# Substitutions in a nanobody against a YafQ family toxin

The starting design was a 124-residue nanobody that did not settle into any reliable position on its target, a YafQ family toxin from a type II toxin-antitoxin system of Agrilactobacillus fermenti. All structures and outcomes here were computed, and none was confirmed by experiment.

Target sequence: MIIKRANSFKRQYKKLKKSGYNMTLLDQAIAAVYYNDRPILKKLKDHPLRGKFNGDRELHIQGDWLLRYNIDADRLTLLLLATGTHRNVLGIE

Starting nanobody: QVQLVESGGSLVQPGGSLRLSCAASGRTDSINIMGWFRQAPGKEREFVAAIFTFSDTTNYADSAKGRFTLSRDNTKNTVYLQMNSLKPDDTAVYYCAADRGLRLSRNPGPYDYWGQGTQVTVSS

Predicted complex (target, then binder):
């Protein structure tokens, strides 16, 4: 399965890293998605999104820190879409 | 198909520095881990350092930590191993390796792609 990163994810990742977040936690969450590690995904409250983000999924890395992603099964692609606060990931005030 | 090409190996005095490069070409979008192993004569390949290509998170062997720095140029699919404070024990052939998985291995077996190796010799 190929991993692709949206421009928003790349920007948000860099901001979190500069802010001193533990980026190992994000890497572990991405690996759990990639390998479909159901026990870990359940712990991270992985779930589908609706509405504006229908077809996307999100999980909770730690506290207010989210990952939004999409799996395109036809192209065997994991698309990393956004990471950061609920506001940054979902655009919700 | 992925090809890995190392460069930068040389003869250097103890305490010296070298920068190794590994350029990846071909179907590089499937590569999630790039790293370095080394093999001294009569020894098994040993892990040196690796980086996740999607996050730039690095992992180092104990023998490398504090002296070696692994970095990546996203625009060129190239990783660099900056080696400082080199010791005779660092003498080895250094191999670039790449893996399509997301679980970093310190064992050479899981890595499907390897470079030809570049010789580093630390001697007076």
């Amino acid at each position: 399965m190929i991993i692709k990163r949206a421009n928003s994810f790349k920007r948000q990742y860099k901001k979190l890293k500069k802010s001193g977040y533990n980026m190992t936690l994000l890497d572990q969450a991405i690996a759990a998605v990639y390998y479909n590690d159901r026990p870990i995904l359940k712990k991270l409250k992985d779930h589908p999104l609706r509405g504006k983000f229908n077809g996307d999924r999100e999980l909770h890395i730690q506290g207010d820190w989210l990952l939004r992603y999409n799996i395109d099964a036809d192209r065997l692609t994991l698309l990393l879409l956004a990471t950061g606060t609920h506001r940054n990931v979902l655009g919700i005030e | 198909q992925v090809q890995l090409v190392e460069s930068g190996g040389s003869l250097v005095q103890p305490g010296g520095s070298l920068r190794l490069s590994c350029a990846a070409s071909g179907r590089t979008d499937s590569i999630n881990i790039m790293g370095w192993f080394r093999q001294a004569p009569g020894k098994e390949r040993e892990f040196v350092a690796a980086i996740f290509t999607f996050s730039d998170t690095t992992n180092y062997a104990d023998s490398a930590k504090g002296r070696f720095t692994l970095s990546r140029d996203n625009t060129k699919n190239t990783v660099y191993l900056q080696m400082n404070s080199l010791k005779p024990d660092d003498t080895a052939v250094y191999y670039c390796a790449a893996d399509r998985g997301l679980r970093l291995s310190r064992n050479p077996g899981p890595y499907d792609y390897w470079g030809q190796g570049t010789q580093v010799t630390v001697s007076s």

Residues are numbered sequentially along each chain, without an antibody numbering scheme. Each design was made from the best one so far, called the parent, and was compared with it.

## N32L

The first design replaced polar Asn32 in the binder's CDR1 with hydrophobic leucine. Without a reliable pose, the asparagine had no assignable contacts. Predicted affinity decreased. The variant was also poorly placed, so contacts could not explain the loss, and the parent was kept.

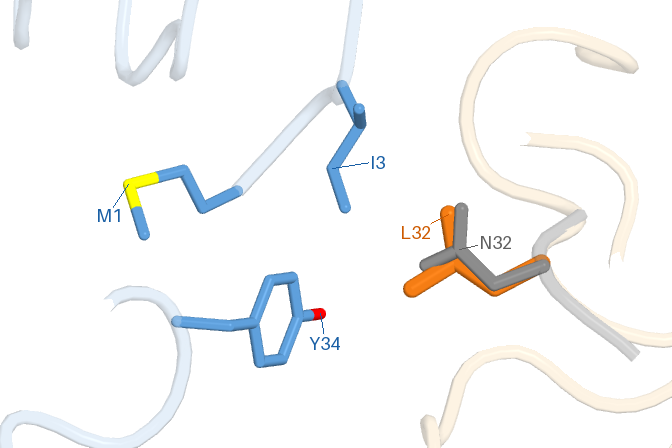
Close-up of N32L near target Met1, Ile3 and Tyr34, with the old side chain gray, the new one orange and target residues blue. The close-ups each come from a single predicted structure, whose polar contacts are dashed; some don't hold up in repeat predictions, and the text doesn't count them.

## D29L

This substitution removed a negative charge from CDR1 at Asp29, whose partners were likewise unknown. The design came out behind in the prediction and was dropped. It still lacked a dependable pose, leaving the cause open.

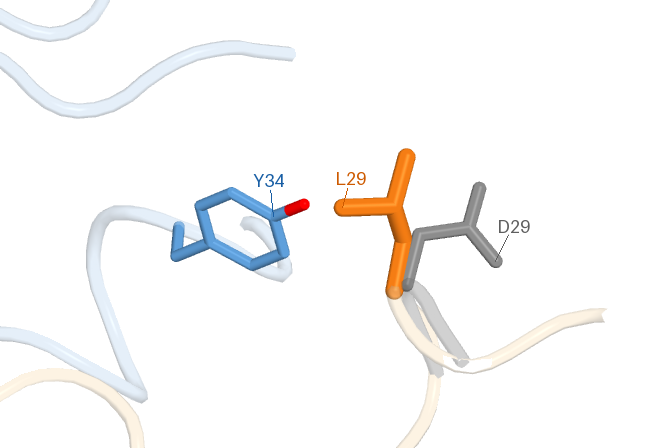
D29L near target Tyr34, with the old binder laid onto the new pose.

## S55A and L102M

Ser55 in CDR2 lost its hydroxyl, while Leu102 in CDR3 became the more flexible methionine. Neither original residue had defined contacts. Predicted affinity was essentially unchanged, and the parent stayed. Both substitutions were chemically mild, but with the pose still unresolved, their separate effects could not be read.

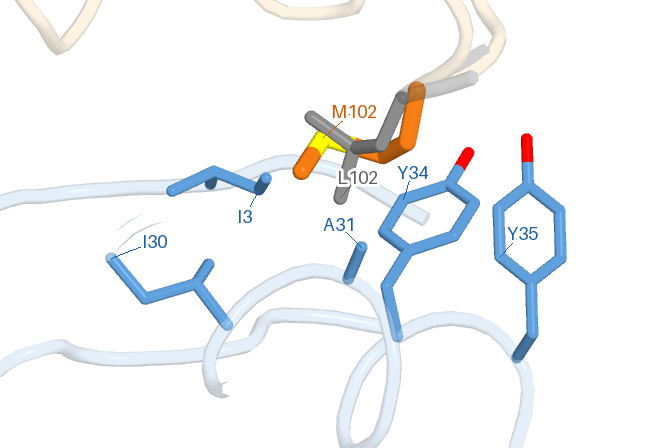
L102M with target Ile3, Ile30, Ala31, Tyr34 and Tyr35.

## S55E

Binder Ser55, still without known partners, was exchanged for the longer, negatively charged glutamate. The design underperformed in silico and was set aside. No trustworthy pose emerged to show whether size or charge was responsible.

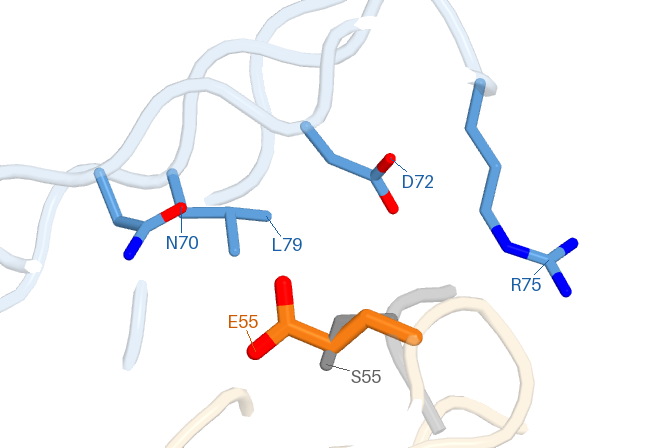
S55E near target Asn70, Asp72, Arg75 and Leu79, with the old binder laid onto the new pose.

## F52L

In CDR2, aromatic Phe52, which had no established contacts, became the smaller leucine. Predicted affinity increased, and this design became the parent. The nanobody now had an interpretable pose, with CDR2 and CDR3 against a largely helical face of the toxin. Leu52 itself only grazed target Asp27, too little to explain the gain directly; it may have altered how the loops sat.

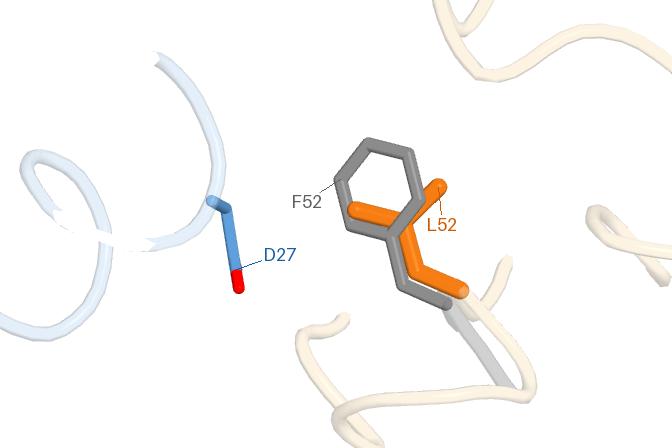
F52L beside target Asp27.

## P110E

Pro110 in CDR3 made no persistent contact with the toxin and was changed to glutamate. The prediction put the design level with the parent, which was retained. Glu110 also stayed clear of the target, suggesting that this position had little role in recognition.

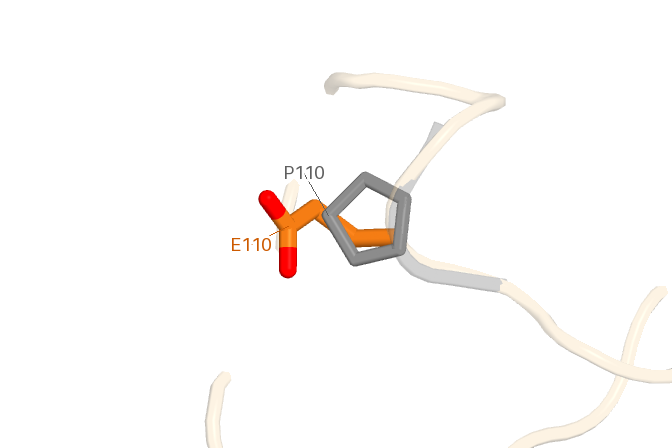
P110E, with no target residue close enough to be drawn.

## D56Y

The binder's Asp56, a CDR2 residue without a stable target partner, was replaced by tyrosine. Predicted affinity hardly moved, so the substitution was not kept. Tyr56 brushed target Arg5, Tyr13 and Lys17, but such glancing contact apparently added little.

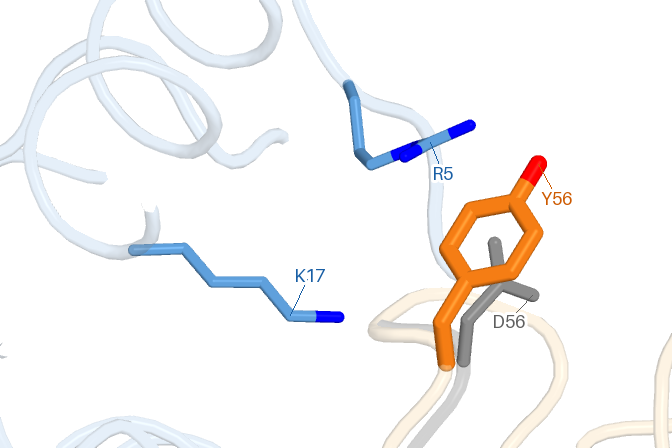
D56Y with target Arg5 and Lys17.

## S55N

In the parent, Ser55 rested against target Tyr13, made a backbone hydrogen bond with it and hydrogen-bonded to target Asp27. Changing it to asparagine was predicted to weaken binding, and the design was discarded. The variant had no reliable pose. Asparagine can also form hydrogen bonds, so its extra bulk or different geometry was the likelier problem.

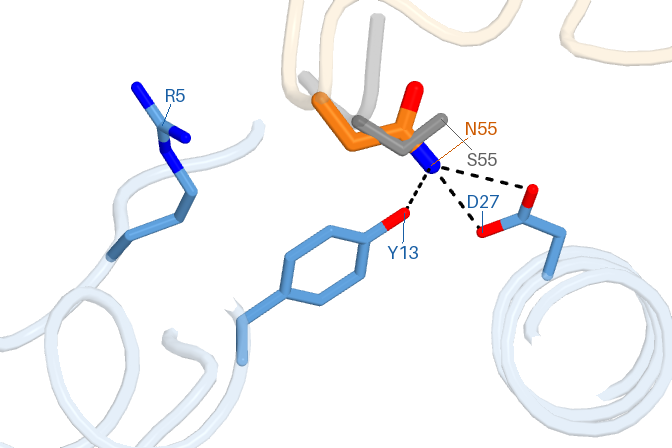
S55N with target Arg5, Tyr13 and Asp27.

## L52Y and L102Y

Tyrosines were introduced together in CDR2 and CDR3. Leu52 had only skimmed target Asp27, whereas Leu102 had packed against target Ile3, Ile30, Ala31, Tyr34 and Tyr35, with a backbone hydrogen bond to Tyr35. The design outperformed the parent in silico, and both substitutions were carried forward.

Tyr52 remained a marginal contact for Asp27. Tyr102 kept the backbone bond and the packing on Ile3, Ile30, Ala31 and Tyr34, gave up packing on Tyr35, and now both packed against and hydrogen-bonded to Asp27. Binder Phe54 also shifted, losing a backbone hydrogen bond to target Arg5 and contact with Ile30 while settling against Arg5, Phe9 and Lys10. A ring with a polar tip plausibly suited a hydrophobic patch edged by an aspartate, but neither substitution could be credited alone.

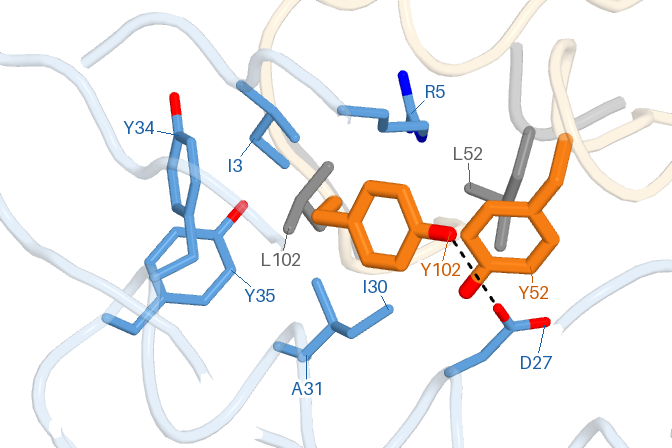
L102Y and L52Y with target Ile3, Arg5, Asp27, Ile30, Ala31, Tyr34 and Tyr35.

## R103Y

Arg103 in CDR3, which lay against target Tyr35, became tyrosine. Predicted affinity fell sharply, and the parent stood. The variant could no longer be placed with confidence. Arginine offers a flexible chain and a flat, charged tip that can pair with an aromatic ring, and a stiffer, neutral side chain may have been unable to reproduce that fit.

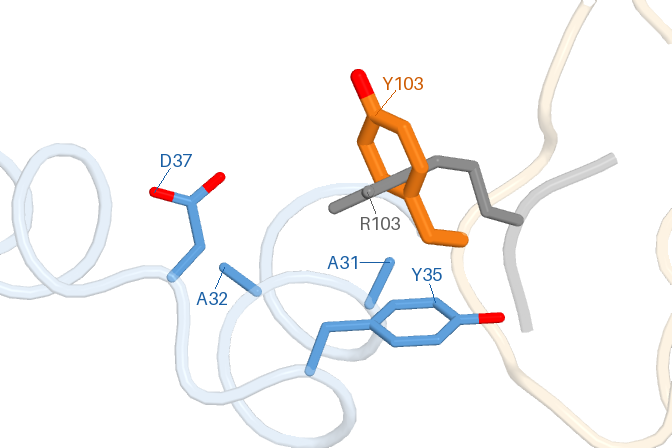
R103Y with target Ala31, Ala32, Tyr35 and Asp37.

## G101K

Lysine replaced Gly101, a CDR3 residue in light contact with target Tyr34 and Tyr35. This design came out far behind in the prediction and was rejected. It had no dependable pose. Glycine takes little room and allows unusual backbone angles, and either property could have helped position the neighboring Tyr102.

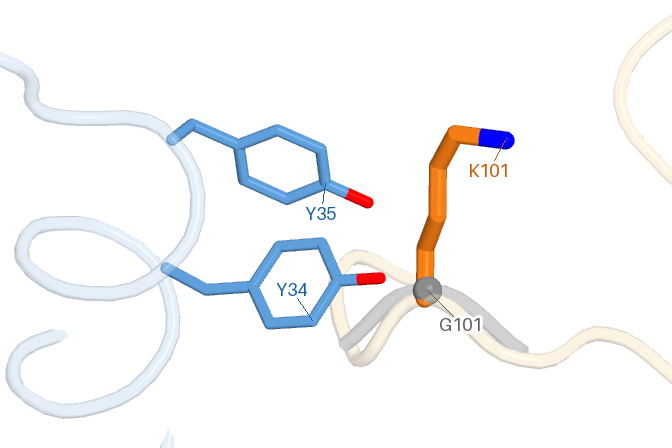
G101K near target Tyr34 and Tyr35, with the variant laid onto the earlier design's pose.

## Y102G

This substitution removed the side chain of Tyr102, which had packed against target Ile3, Asp27, Ile30, Ala31 and Tyr34 and hydrogen-bonded to Asp27, alongside a backbone bond to Tyr35. Predicted affinity decreased, so tyrosine stayed. The nanobody adopted a different pose, in which Gly102 made a backbone hydrogen bond to the toxin's Asp56. The move suggested that a large side chain at 102 helped anchor the parent's arrangement.

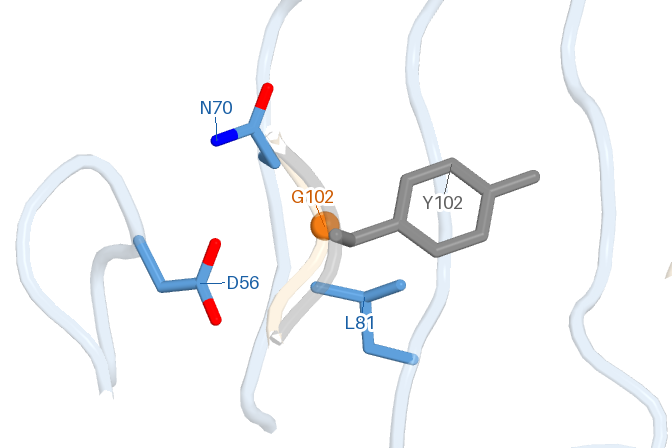
Y102G near target Asp56, Asn70 and Leu81, with the old binder laid onto the new pose.

## S55D

In this parent, Ser55 sat against target Tyr13 and made a backbone hydrogen bond with target Lys17. Aspartate in its place was predicted to weaken binding greatly and was not adopted. The variant lost its defined pose. Repulsion from nearby target Asp27 may have contributed, although the earlier loss with neutral asparagine pointed to size or shape as well.

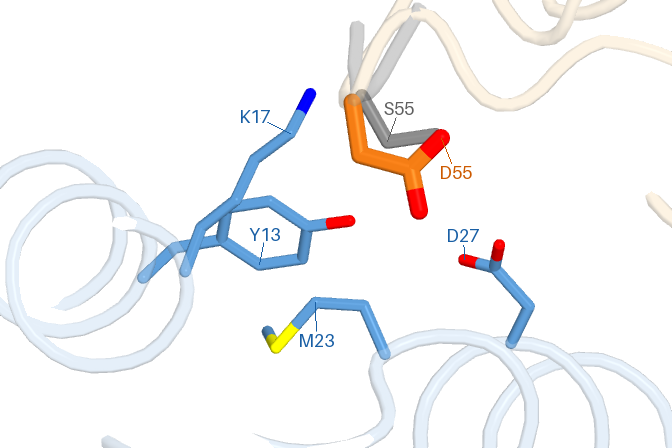
S55D near target Tyr13, Lys17, Met23 and Asp27, with the variant laid onto the earlier design's pose.

## R103F

Binder Arg103, the partner of target Tyr35, was exchanged for phenylalanine. The design underperformed severely in silico, and arginine was retained. Again no reliable pose remained. Since both aromatic replacements fared poorly, the tyrosine hydroxyl was an unlikely culprit; losing arginine's charge, reach or flexibility fitted both results.

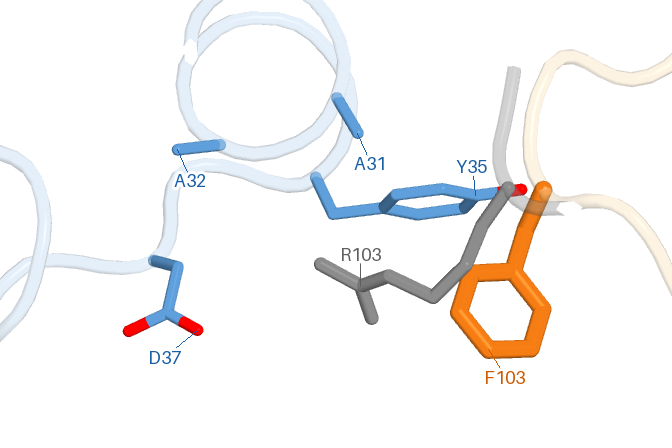
R103F with target Ala31, Ala32, Tyr35 and Asp37.

## S55R

Long, positively charged arginine replaced Ser55, which contacted target Tyr13 and Lys17. Predicted affinity dropped steeply, leaving the parent in place. The variant's position on the toxin was uncertain. Acidic, neutral and basic replacements larger than serine had now all lost ground, whereas alanine had been tolerated in an early paired design. Limited space was the simplest common explanation.

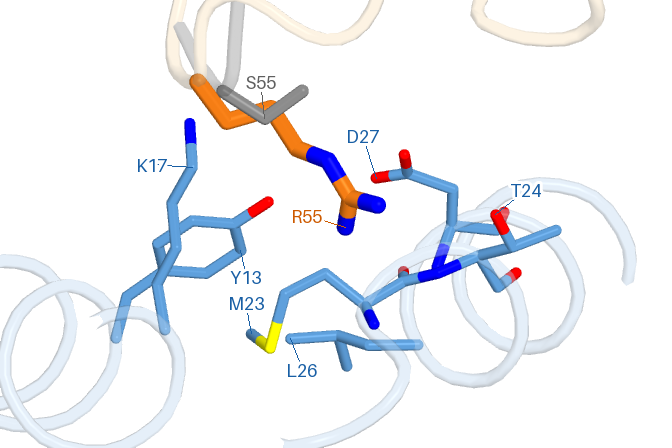
S55R near target Tyr13, Lys17, Met23, Thr24, Leu26 and Asp27, with the variant laid onto the earlier design's pose.

## I33V

Ile33 in CDR1, which had no lasting contact with the toxin, was shortened by one carbon to valine. The design came out far ahead in the prediction and became the new parent. Val33 made no lasting target contact either, so direct interactions did not explain the gain. The smaller side chain may have adjusted packing within the nanobody and thereby the placement of its loops.

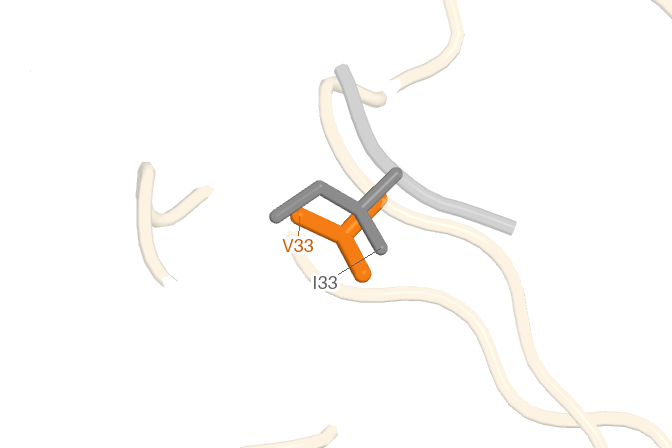
I33V, with no target residue near enough to be shown.

## N32F

Binder Asn32 lightly touched target Ile3, Arg5 and Tyr34 and was changed to phenylalanine. Predicted affinity decreased markedly, and the substitution was dropped. The variant had no credible pose. Together with the earlier leucine result, this suggested that the position accommodated a compact polar residue better than a bulkier hydrophobic one.

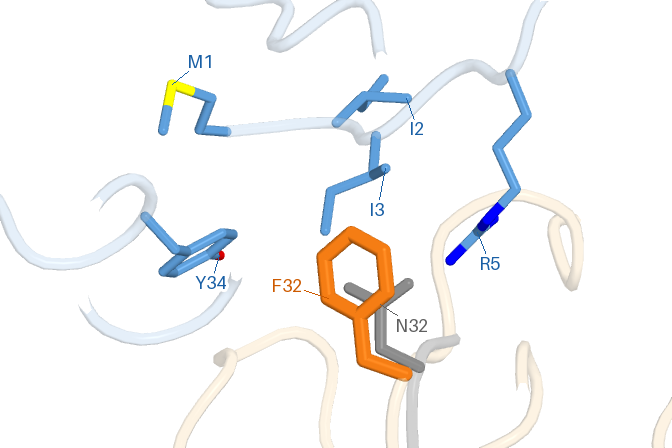
N32F near target Met1, Ile2, Ile3, Arg5 and Tyr34, with the variant laid onto the earlier design's pose.

## Y52F

Tyr52, which by now packed against target Asp27, lost its hydroxyl and returned to the starting phenylalanine. The two designs performed about equally in silico, and the parent was kept. Phe52 packed against Asp27 too, implying that the hydroxyl was dispensable here. Leucine had beaten phenylalanine in the starting design, so phenylalanine's suitability may have depended on the surrounding sequence.

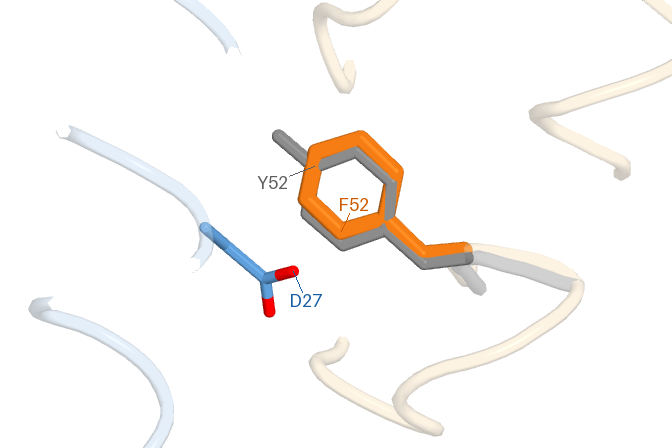
Y52F beside target Asp27.

## The overall best design

The best design was the one produced by I33V. It differed from the start by I33V, F52Y and L102Y, with position 52 having passed through leucine. It came out far ahead of the start in the prediction, although its modelled interface was only moderately confident.

Final nanobody: QVQLVESGGSLVQPGGSLRLSCAASGRTDSINVMGWFRQAPGKEREFVAAIYTFSDTTNYADSAKGRFTLSRDNTKNTVYLQMNSLKPDDTAVYYCAADRGYRLSRNPGPYDYWGQGTQVTVSS

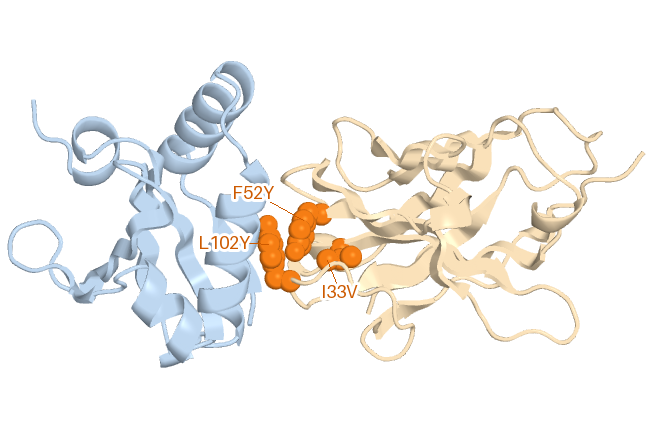
The whole final complex, with the target pale blue, the binder pale orange and side chains that differ from the start as orange spheres.

## What this target wants from a binder

The predictions favored CDR3 covering the toxin's patch of Ile3, Ile30, Ala31 and Tyr34. Binder position 102 suited a large side chain, with tyrosine supplying both packing and a hydrogen bond to target Asp27. Backbone hydrogen bonds linked binder Tyr102 to target Tyr35 and binder Arg100 to target Tyr34. Glycine was preferred at 101, and arginine at 103 against Tyr35.

In CDR2, the modelled interface used the ring of Phe54 against target Arg5, Phe9, Lys10 and Tyr13, though no alternative was tested. Position 55 favored a small residue: serine packed against target Tyr13, made a backbone bond with Lys17 and hydrogen-bonded to Asp27. That aspartate was a hub, also hydrogen-bonding to binder Thr57 and touching position 52, where tyrosine and phenylalanine served about equally. Away from direct contact, valine was strongly preferred to isoleucine at binder position 33.

The predictions argued against enlarging binder residue 55, putting lysine at 101, stripping the side chain from 102, replacing Arg103 with an aromatic residue, or placing bulky hydrophobic residues at 32. Leucine at 29 was also disfavored, though only in a design without a reliable pose.